# Nanobody Side Chains Against the Toxin ParE1

The target is the toxin ParE1 from Caulobacter.

Target sequence: MKPYRLSRRAKADLDDIWTYSEQRWGVEQAADYARELQATIEMIAEHPGMGQPDENLRAGYRRCASGSHVVFYRVGVRVEIIRVLHQSMNARAHLG

Starting nanobody sequence: EVQLVESGGGLVQAGGSLRLSCVASGIILEKHMMAWYRQPPGNERDWVATINRGNTFYADSVKGRFTVSRDNAKNTLYLQMNSLEPEDTATYYCWDKRNKIWGQGTLVTVSS

Predicted starting complex, target first:
């Protein structure tokens, strides 16, 4: 059993981040950034309390910063990664 | 070869402070997700704090009392521990997430 689940949208978010980062800064920088995001997601799965509650956004949601992005997740039977959005994005607009 | 060496542990009275150090070699510490864990006597290793670039995270039990930081010029990770309590007694380990390498640990004993 995997320690966490990625939503369909979260998978797409990660793919988009890779594509943008590779195009903008090259493969080495993109890989380094992706490893940091992955490490953050893994730590969230091991320690779900690491992020902050975000009840105002949606009941049961939590957020955890990683570089210029924010990982949005909830804790159920296992951790579910809902979205990975750039810190400048309107989370309410992109979760709705 | 990657090595992590902790120091700064010792005996301290409740309410006291200690600063732990973890000197890294074989890596550029700044680029790695680093963490502190602790193992109380006879118990499992518990997560304490994480630093990943400019982001820091803490277990609820230490939040507001402990601060993780690093000095990139010295390639050293720190854990500043304030307002120590007897339940903070443990061997403290630094952890390099990327290489999955532990240090040897440094013992902190907090007396009441």
């Amino acid at each position: 059993m995997k320690p966490y689940r990625l939503s369909r949208r979260a998978k797409a978010d990660l793919d988009d981040i890779w594509t943008y980062s590779e195009q903008r800064w090259g493969v080495e920088q993109a890989a380094d950034y992706a490893r940091e995001l992955q490490a953050t997601i893994e730590m969230i799965a091991e320690h779900p309390g690491m992020g902050q509650p975000d009840e105002n956004l949606r009941a049961g949601y939590r957020r955890c910063a990683s570089g210029s992005h924010v990982v949005f997740y909830r804790v159920g039977v296992r951790v579910e990664i809902i979205r990975v959005l750039h810190q400048s994005m309107n989370a309410r607009a992109h979760l709705g | 070869e990657v090595q992590l060496v902790e120091s700064g542990g010792g005996l301290v009275q409740a309410g006291g402070s200690l600063r732990l150090s973890c000197v890294a070699s074989g890596i550029i510490l700044e680029k790695h997700m680093m963490a502190w864990y602790r193992q109380p006597p006879g118990n499992e290793r518990d997560w304490v704090a994480t630093i990943n670039r400019g982001n820091t995270f803490y277990a609820d039990s230490v939040k507001g009392r402990f601060t993780v930081s690093r000095d990139n010029a010295k390639n050293t990770l720190y854990l500043q521990m304030n307002s120590l309590e007897p339940e903070d007694t443990a061997t403290y380990y630094c952890w390099d997430k990327r290489n999955k390498i532990w240090g040897q640990g440094t013992l902190v004993t907090v007396s009441s």

Residues are numbered sequentially along each chain. Every structure and every effect on binding described here is a reasonable guess from a structure prediction model, and nothing has been measured.

## CDR2 and CDR3 over the helices

The first variant carries the substitution Arg53 to Pro, in the nanobody's CDR2. It scores level with the starting design, which remains the current lead. Arg53 lies against the target's helix residue Glu36 and forms a salt bridge with it. Pro53 has no charge to offer and only grazes Glu36 and Gly67 of the target, while the nanobody's Arg98 also loses its contact with target Arg35. Since so much contact disappears at no predicted cost, the salt bridge probably adds little net benefit here.

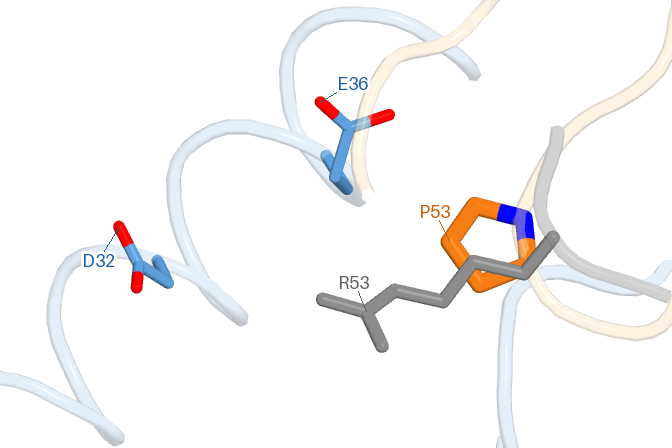
Arg53 to Pro, with the old side chain in gray, the new one in orange, and target residues Asp32 and Glu36 in blue. The close-ups each come from a single predicted structure, whose polar contacts are dashed; the text goes by what most predictions agree on, which may be fewer bonds.

The next substitution is at the same CDR2 position, Arg53 to Gln. Predicted binding is again essentially unchanged, and the lead stays as it was. Gln53 gives up the salt bridge but still touches target Glu36, and it reaches the loop residue Gly67, where its side chain hydrogen-bonds to the target's backbone. One plausible reading is that the new polar contact makes up for the lost charge pairing.

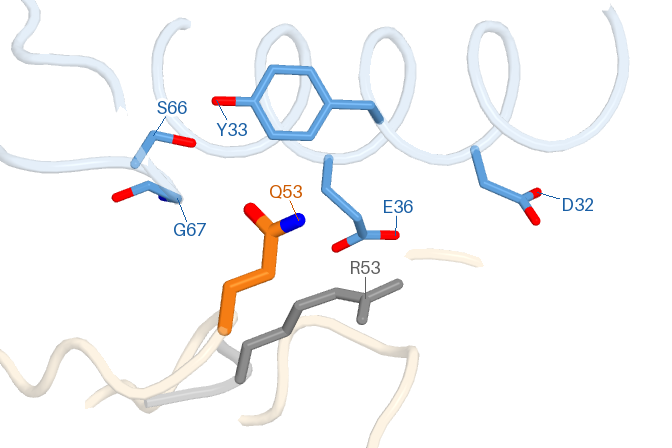
Arg53 to Gln, shown with target residues Asp32, Tyr33, Glu36, Ser66 and Gly67.

In CDR3, the substitution is Arg98 to Trp. This variant scores far below the current lead and is set aside. Arg98 rests against target Arg35, an awkward neighbor because both side chains are positively charged. Trp98 removes that clash of charges, yet the model cannot settle on a placement for it against the target. The bulk of Trp may simply be hard to fit at this spot.

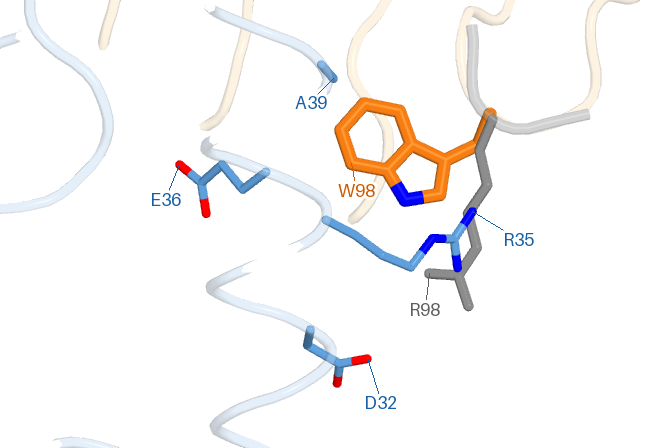
Arg98 to Trp, shown with target residues Asp32, Arg35, Glu36 and Ala39.

Back in CDR2, Asn52 to Ile swaps a polar side chain for a greasy one. The variant ranks about even with the current lead, so Asn52 is kept. Asn52 hydrogen-bonds to the target's helix residue Thr40. Ile52 cannot do that, but it lies against target Glu36 instead; elsewhere, the nanobody's Asn55 loses its contact with target Ala65. The new contact with Glu36 may offset what is lost.

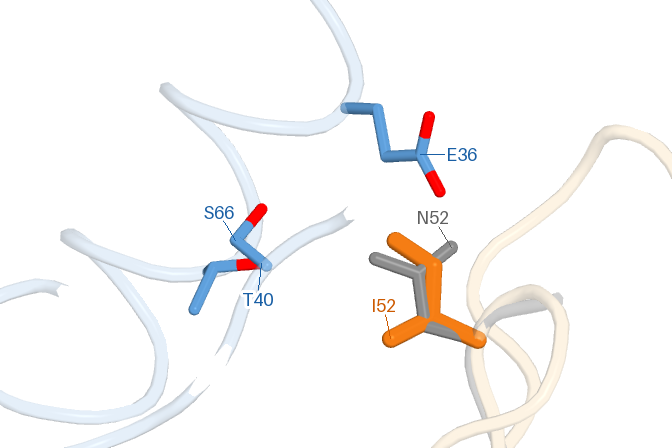
Asn52 to Ile, shown with target residues Glu36, Thr40 and Ser66.

Arg53 to Lys is a conservative substitution, one positive side chain for another. It makes no real difference to predicted binding, and the lead does not change. Lys53 keeps both the contact and the salt bridge with target Glu36, so an even result is what the matching charge would suggest.

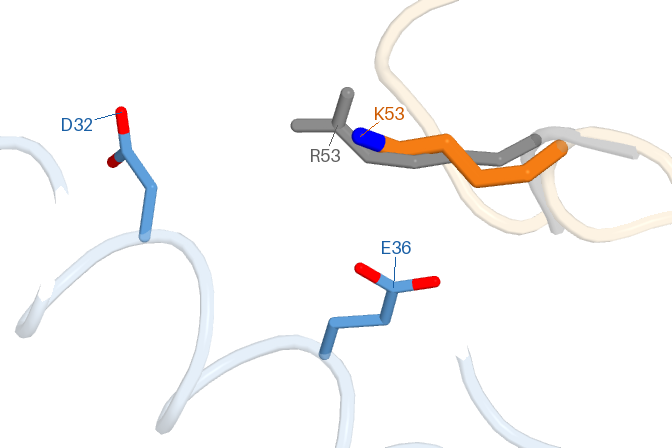
Arg53 to Lys, shown with target residues Asp32 and Glu36.

At the neighboring CDR2 position, the substitution is Asn52 to His. It is predicted to impair binding severely, and the current lead stands. The hydrogen bond from Asn52 to target Thr40 is gone, and the model gives His52 no dependable position. Losing that bond cannot be the whole story, because Ile52 lost it too without penalty; the contacts leave this result unexplained.

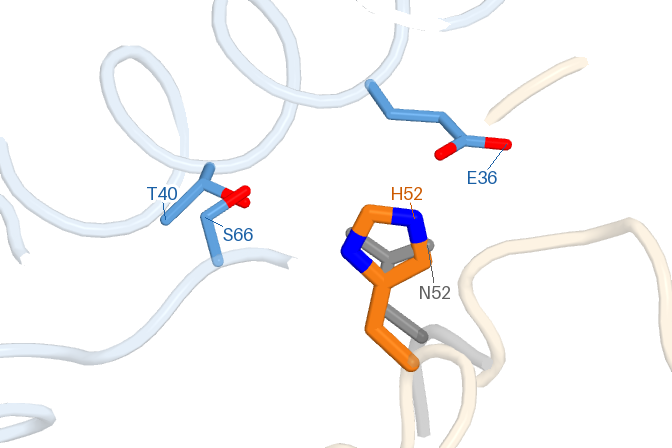
Asn52 to His, shown with target residues Glu36, Thr40 and Ser66.

Thr50 to Ala, also in CDR2, trims a side chain that sits at the edge of the interface. The variant scores above the current lead and replaces it, so Ala50 is carried forward. Both Thr50 and Ala50 make only slight contact with target Met43, and the nanobody's Arg53 even loses some contact with target Glu36 while keeping its salt bridge. The listed contacts therefore do not account for the gain, though a smaller side chain may let the surrounding residues settle more easily.

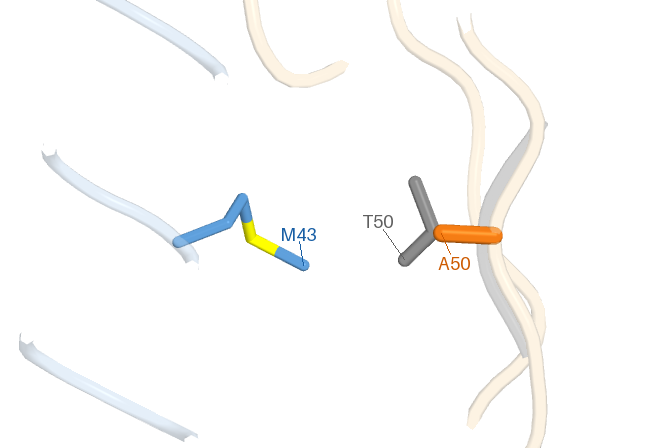
Thr50 to Ala, shown with target residue Met43.

## CDR2 at the strand, CDR3 at the helix

The next variant adds Asn55 to Tyr to the Ala50 lead, at a CDR2 position facing the target's strand. It scores about the same as that lead and is not kept. Asn55 touches target Ala65 and hydrogen-bonds to the backbone of target Gly67. Tyr55 retains both interactions, spreads over Ser66 and Gly67, and adds a hydrogen bond to the target's Gln87. The larger side chain plainly makes more contact, but here the extra contact brings no predicted benefit.

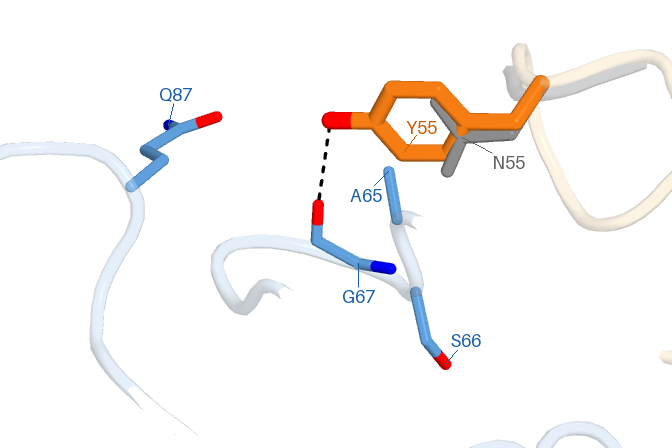
Asn55 to Tyr, shown with target residues Ala65, Ser66, Gly67 and Gln87.

In CDR3, the substitution is Lys97 to Tyr. Predicted binding falls sharply, and Lys97 stays. Lys97 lies along the target's helix, touching Ala39, Glu42 and Met43, with a salt bridge to Glu42. Tyr97 touches the same three residues and hydrogen-bonds to Glu42, and the nanobody's Lys31 gains a salt bridge with target Asp32. What is missing is the positive charge facing Glu42, which is the likeliest reason for the drop.

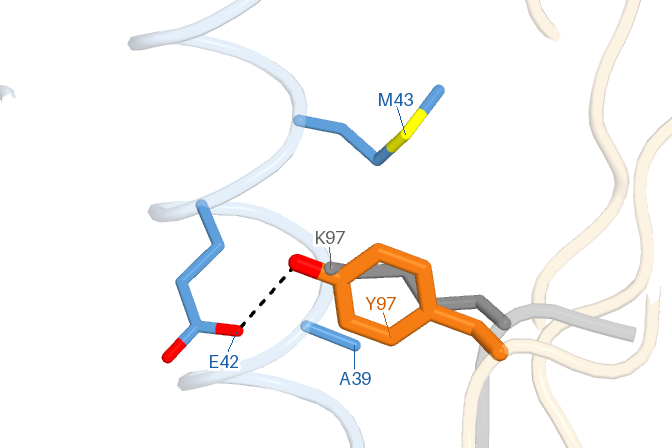
Lys97 to Tyr, shown with target residues Ala39, Glu42 and Met43.

Phe57 to Leu replaces an aromatic side chain in CDR2 with a smaller greasy one. The variant scores below the current lead, and Phe57 is retained. Both side chains touch target Met50 and Cys64, and the nanobody's Met33 even picks up a contact with Met50. The contact list shows no loss, so the explanation may lie in the smaller surface Leu offers compared with an aromatic ring.

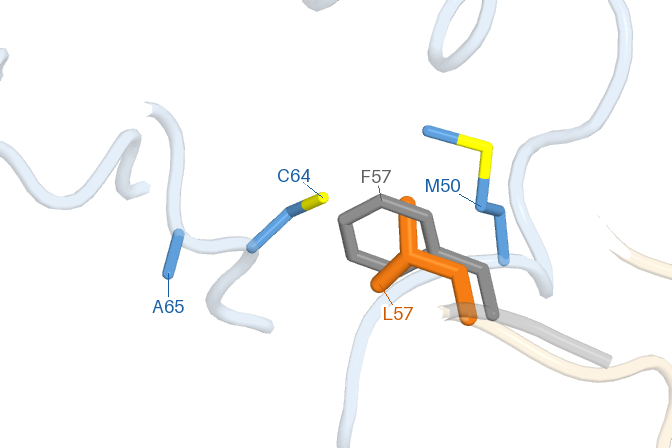
Phe57 to Leu, shown with target residues Met50, Cys64 and Ala65.

At the same position, Phe57 to Asp puts a negative charge where the ring was. It is predicted to weaken binding greatly, and the lead is unchanged. The model finds no reliable arrangement for Asp57, and the contacts with target Met50 and Cys64 are lost. A small charged side chain is probably a poor partner for this largely nonpolar patch.

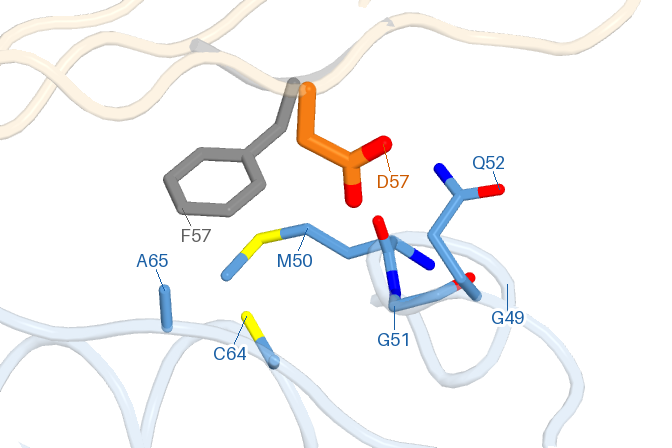
Phe57 to Asp, with the variant laid onto the earlier design's pose and target residues Gly49, Met50, Gly51, Gln52, Cys64 and Ala65 drawn.

## The CDR3 residue beside Arg35

Arg98 to Tyr returns to CDR3. This variant is predicted to bind about as well as the current lead, which keeps its place. In that lead, Arg98 has a salt bridge with target Asp32 but still sits near the like-charged Arg35. Tyr98 gives up the first and escapes the second, resting against Arg35 instead. The two charge effects may roughly cancel.

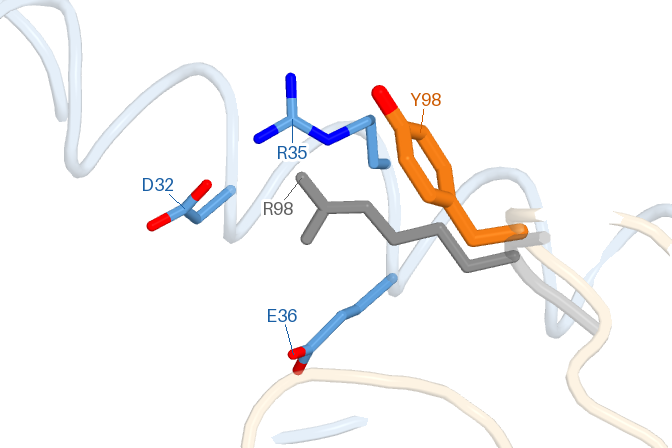
Arg98 to Tyr, shown with target residues Asp32, Arg35 and Glu36.

The same residue is then changed by Arg98 to Gln. The variant is predicted to improve binding, and it becomes the current lead, now with Ala50 and Gln98. Gln98 leaves the neighborhood of like charge and touches target Ala39. Meanwhile the nanobody's Lys31 forms a salt bridge with target Asp32, and Arg53 forms one with Glu36. Removing the repulsion from Arg35 may help, but Tyr98 removed it as well without a gain, so the rest of the benefit may come from those rearranged contacts.

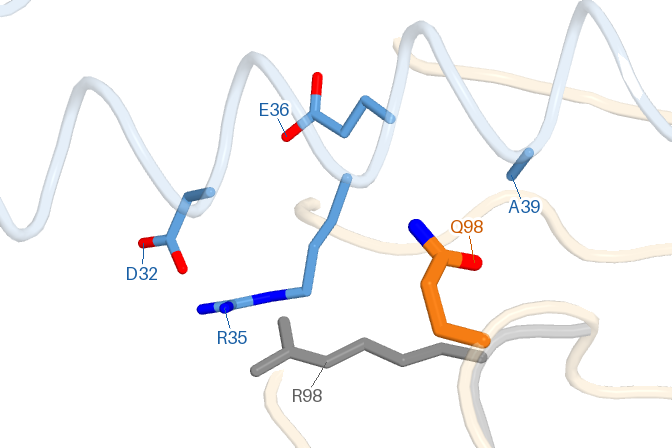
Arg98 to Gln, shown with target residues Asp32, Arg35, Glu36 and Ala39.

## CDR2 in the Gln98 background

Arg53 to Asp reverses the charge at a position already seen with Pro, Gln and Lys. It scores below the current lead, and Arg53 remains. The salt bridge with target Glu36 disappears, and Asp53 just brushes target Gly67. The nanobody's Lys31 also loses its salt bridge with target Asp32, and Gln98 its contact with Ala39. Neutral residues were tolerated here, so the likely trouble is a negative charge placed near the negative Glu36.

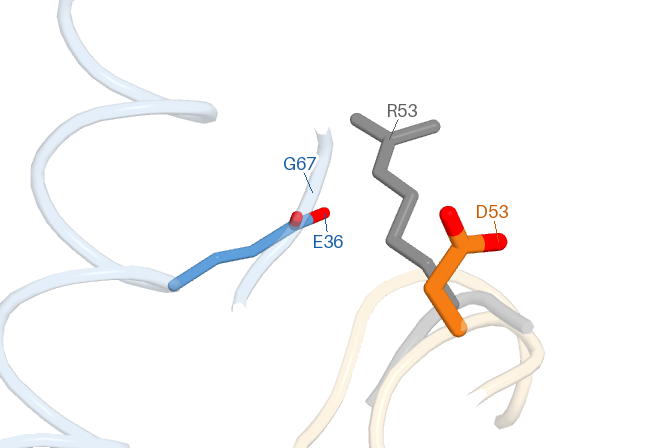
Arg53 to Asp, shown with target residues Glu36 and Gly67.

Asn55 to Thr is a modest change in size at the strand-facing CDR2 position. Even so, predicted binding drops steeply, and Asn55 is kept. Thr55 has only marginal contact with target Ala65 and no longer hydrogen-bonds to the backbone of target Gly67, while Gln98 in CDR3 loses its contact with Ala39. The missing hydrogen bond is the most evident cause.

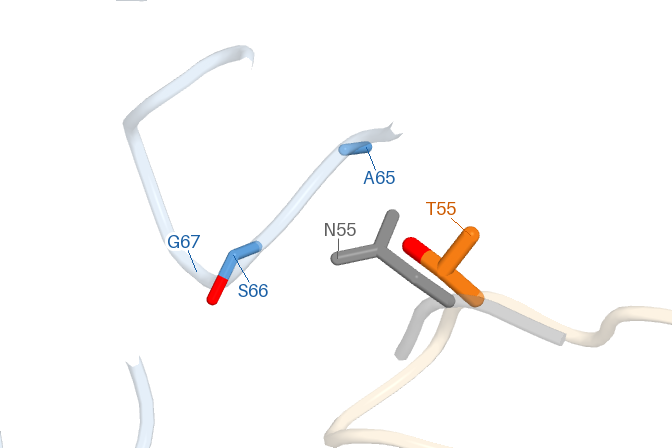
Asn55 to Thr, shown with target residues Ala65, Ser66 and Gly67.

Ala50 to Tyr puts a large aromatic side chain where the lead has a very small one. This variant scores far below the lead, which is left unchanged. Tyr50 gains contacts of its own, touching target Met43 and Met50 and hydrogen-bonding to Thr40. In exchange, the nanobody's Met33 loses contact with Thr40 and Met43, and Lys31 loses its salt bridge with Asp32. The bulk of Tyr50 probably pushes its neighbors out of useful positions.

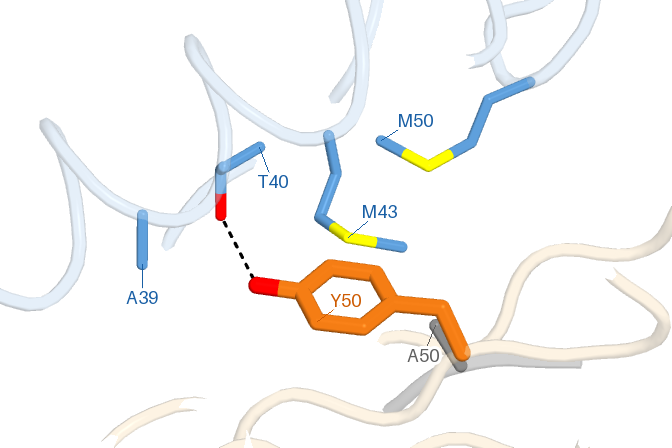
Ala50 to Tyr, shown with target residues Ala39, Thr40, Met43 and Met50.

Asn52 to Gly strips the side chain from another CDR2 position. It is predicted to weaken binding, and Asn52 stays in the lead. Asn52 hydrogen-bonds to target Thr40 and Ser66; Gly52 comes only lightly near Glu36. The nanobody's Met33 loses contact with Met43, although the backbone of Arg53 gains a hydrogen bond to Glu36. Ile52 also gave up hydrogen bonding yet held level, so having some side chain in contact here may matter more than any one bond.

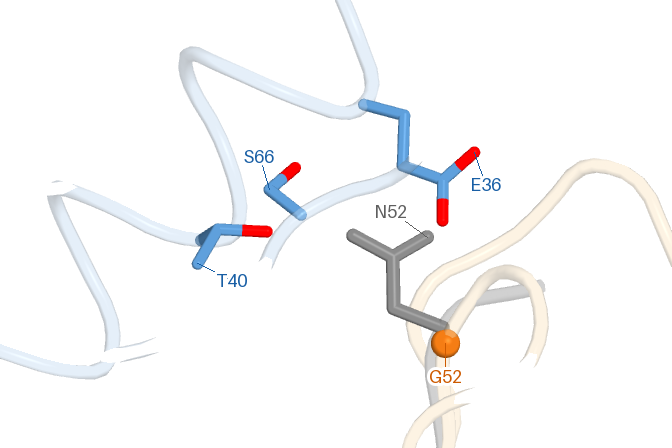
Asn52 to Gly, shown with target residues Glu36, Thr40 and Ser66.

Asn55 to Tyr is now made again, this time alongside Gln98. The variant scores above the current lead and takes over from it. Tyr55 touches target Ala65, Ser66 and Gly67 and keeps the hydrogen bond to Gly67's backbone. Around it, the nanobody's Asn52 trades its hydrogen bond with Thr40 for one with Glu36, and Arg53 gains contact with Gly67. Lys31 loses its salt bridge with Asp32, and Met33 its contact with Ala39. Broader coverage by the aromatic side chain may help, but the same substitution was neutral before Gln98 was present, and the contacts do not settle why the background matters.

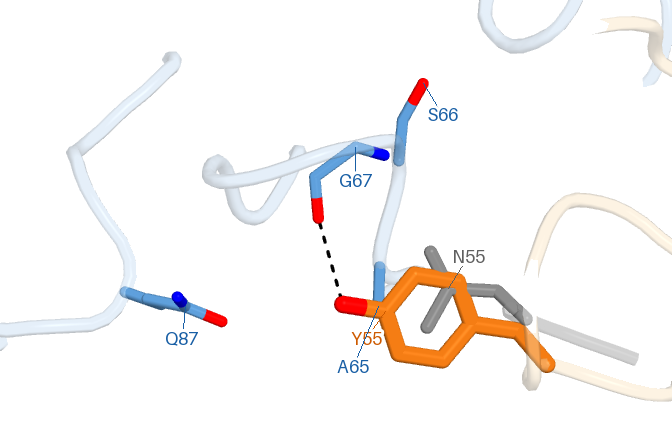
Asn55 to Tyr in the Gln98 background, shown with target residues Ala65, Ser66, Gly67 and Gln87.

The overall best design therefore combines Thr50 to Ala, Arg98 to Gln and Asn55 to Tyr, and it scores far above the starting nanobody.

Best design sequence: EVQLVESGGGLVQAGGSLRLSCVASGIILEKHMMAWYRQPPGNERDWVAAINRGYTFYADSVKGRFTVSRDNAKNTLYLQMNSLEPEDTATYYCWDKQNKIWGQGTLVTVSS

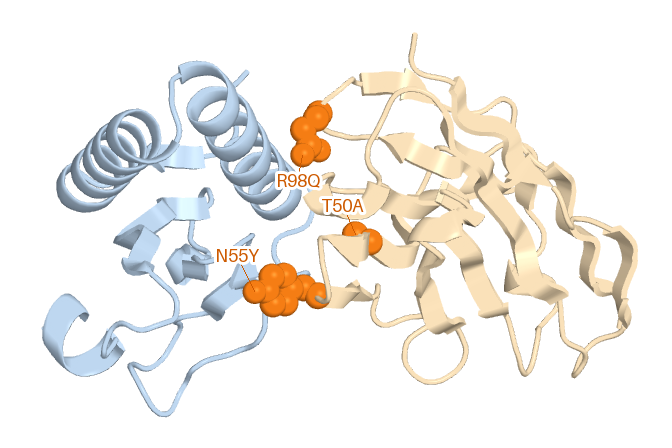
The whole complex, with the target in pale blue, the nanobody in pale orange, and the side chains that differ from the start as orange spheres.

## What this target wants from a binder

The predictions favor a positive side chain at nanobody position 97, facing the target's acidic Glu42 and, in the best design, Glu46 as well. Tyr, the only alternative tried, fares far worse despite similar contacts. Position 57 calls for an aromatic side chain against target Met50 and Cys64: Leu is a step down, and Asp is much worse.

Position 55 needs a side chain that can hydrogen-bond to the backbone of target Gly67. Asn and Tyr both do so, while Thr does not and scores far lower. Tyr is favored only once Gln98 is in place.

Position 50 should stay small, since Ala scores above Thr and Tyr is strongly disfavored. At position 98, beside target Arg35, Gln is the best choice tried; Arg and Tyr are equivalent to each other, and Trp should be avoided. At position 52, Asn is a sound choice and Ile matched it, whereas Gly and especially His are predicted to hurt.

Position 53 is forgiving. Arg, Lys, Gln and Pro came out even in the starting design, but Asp, tried later, scores lower, so a negative charge near Glu36 is best avoided.

Met33, Tyr37 and Trp47 also touch the target around Thr40, Met43, His47 and Met50, but none of them was varied, so their importance remains open.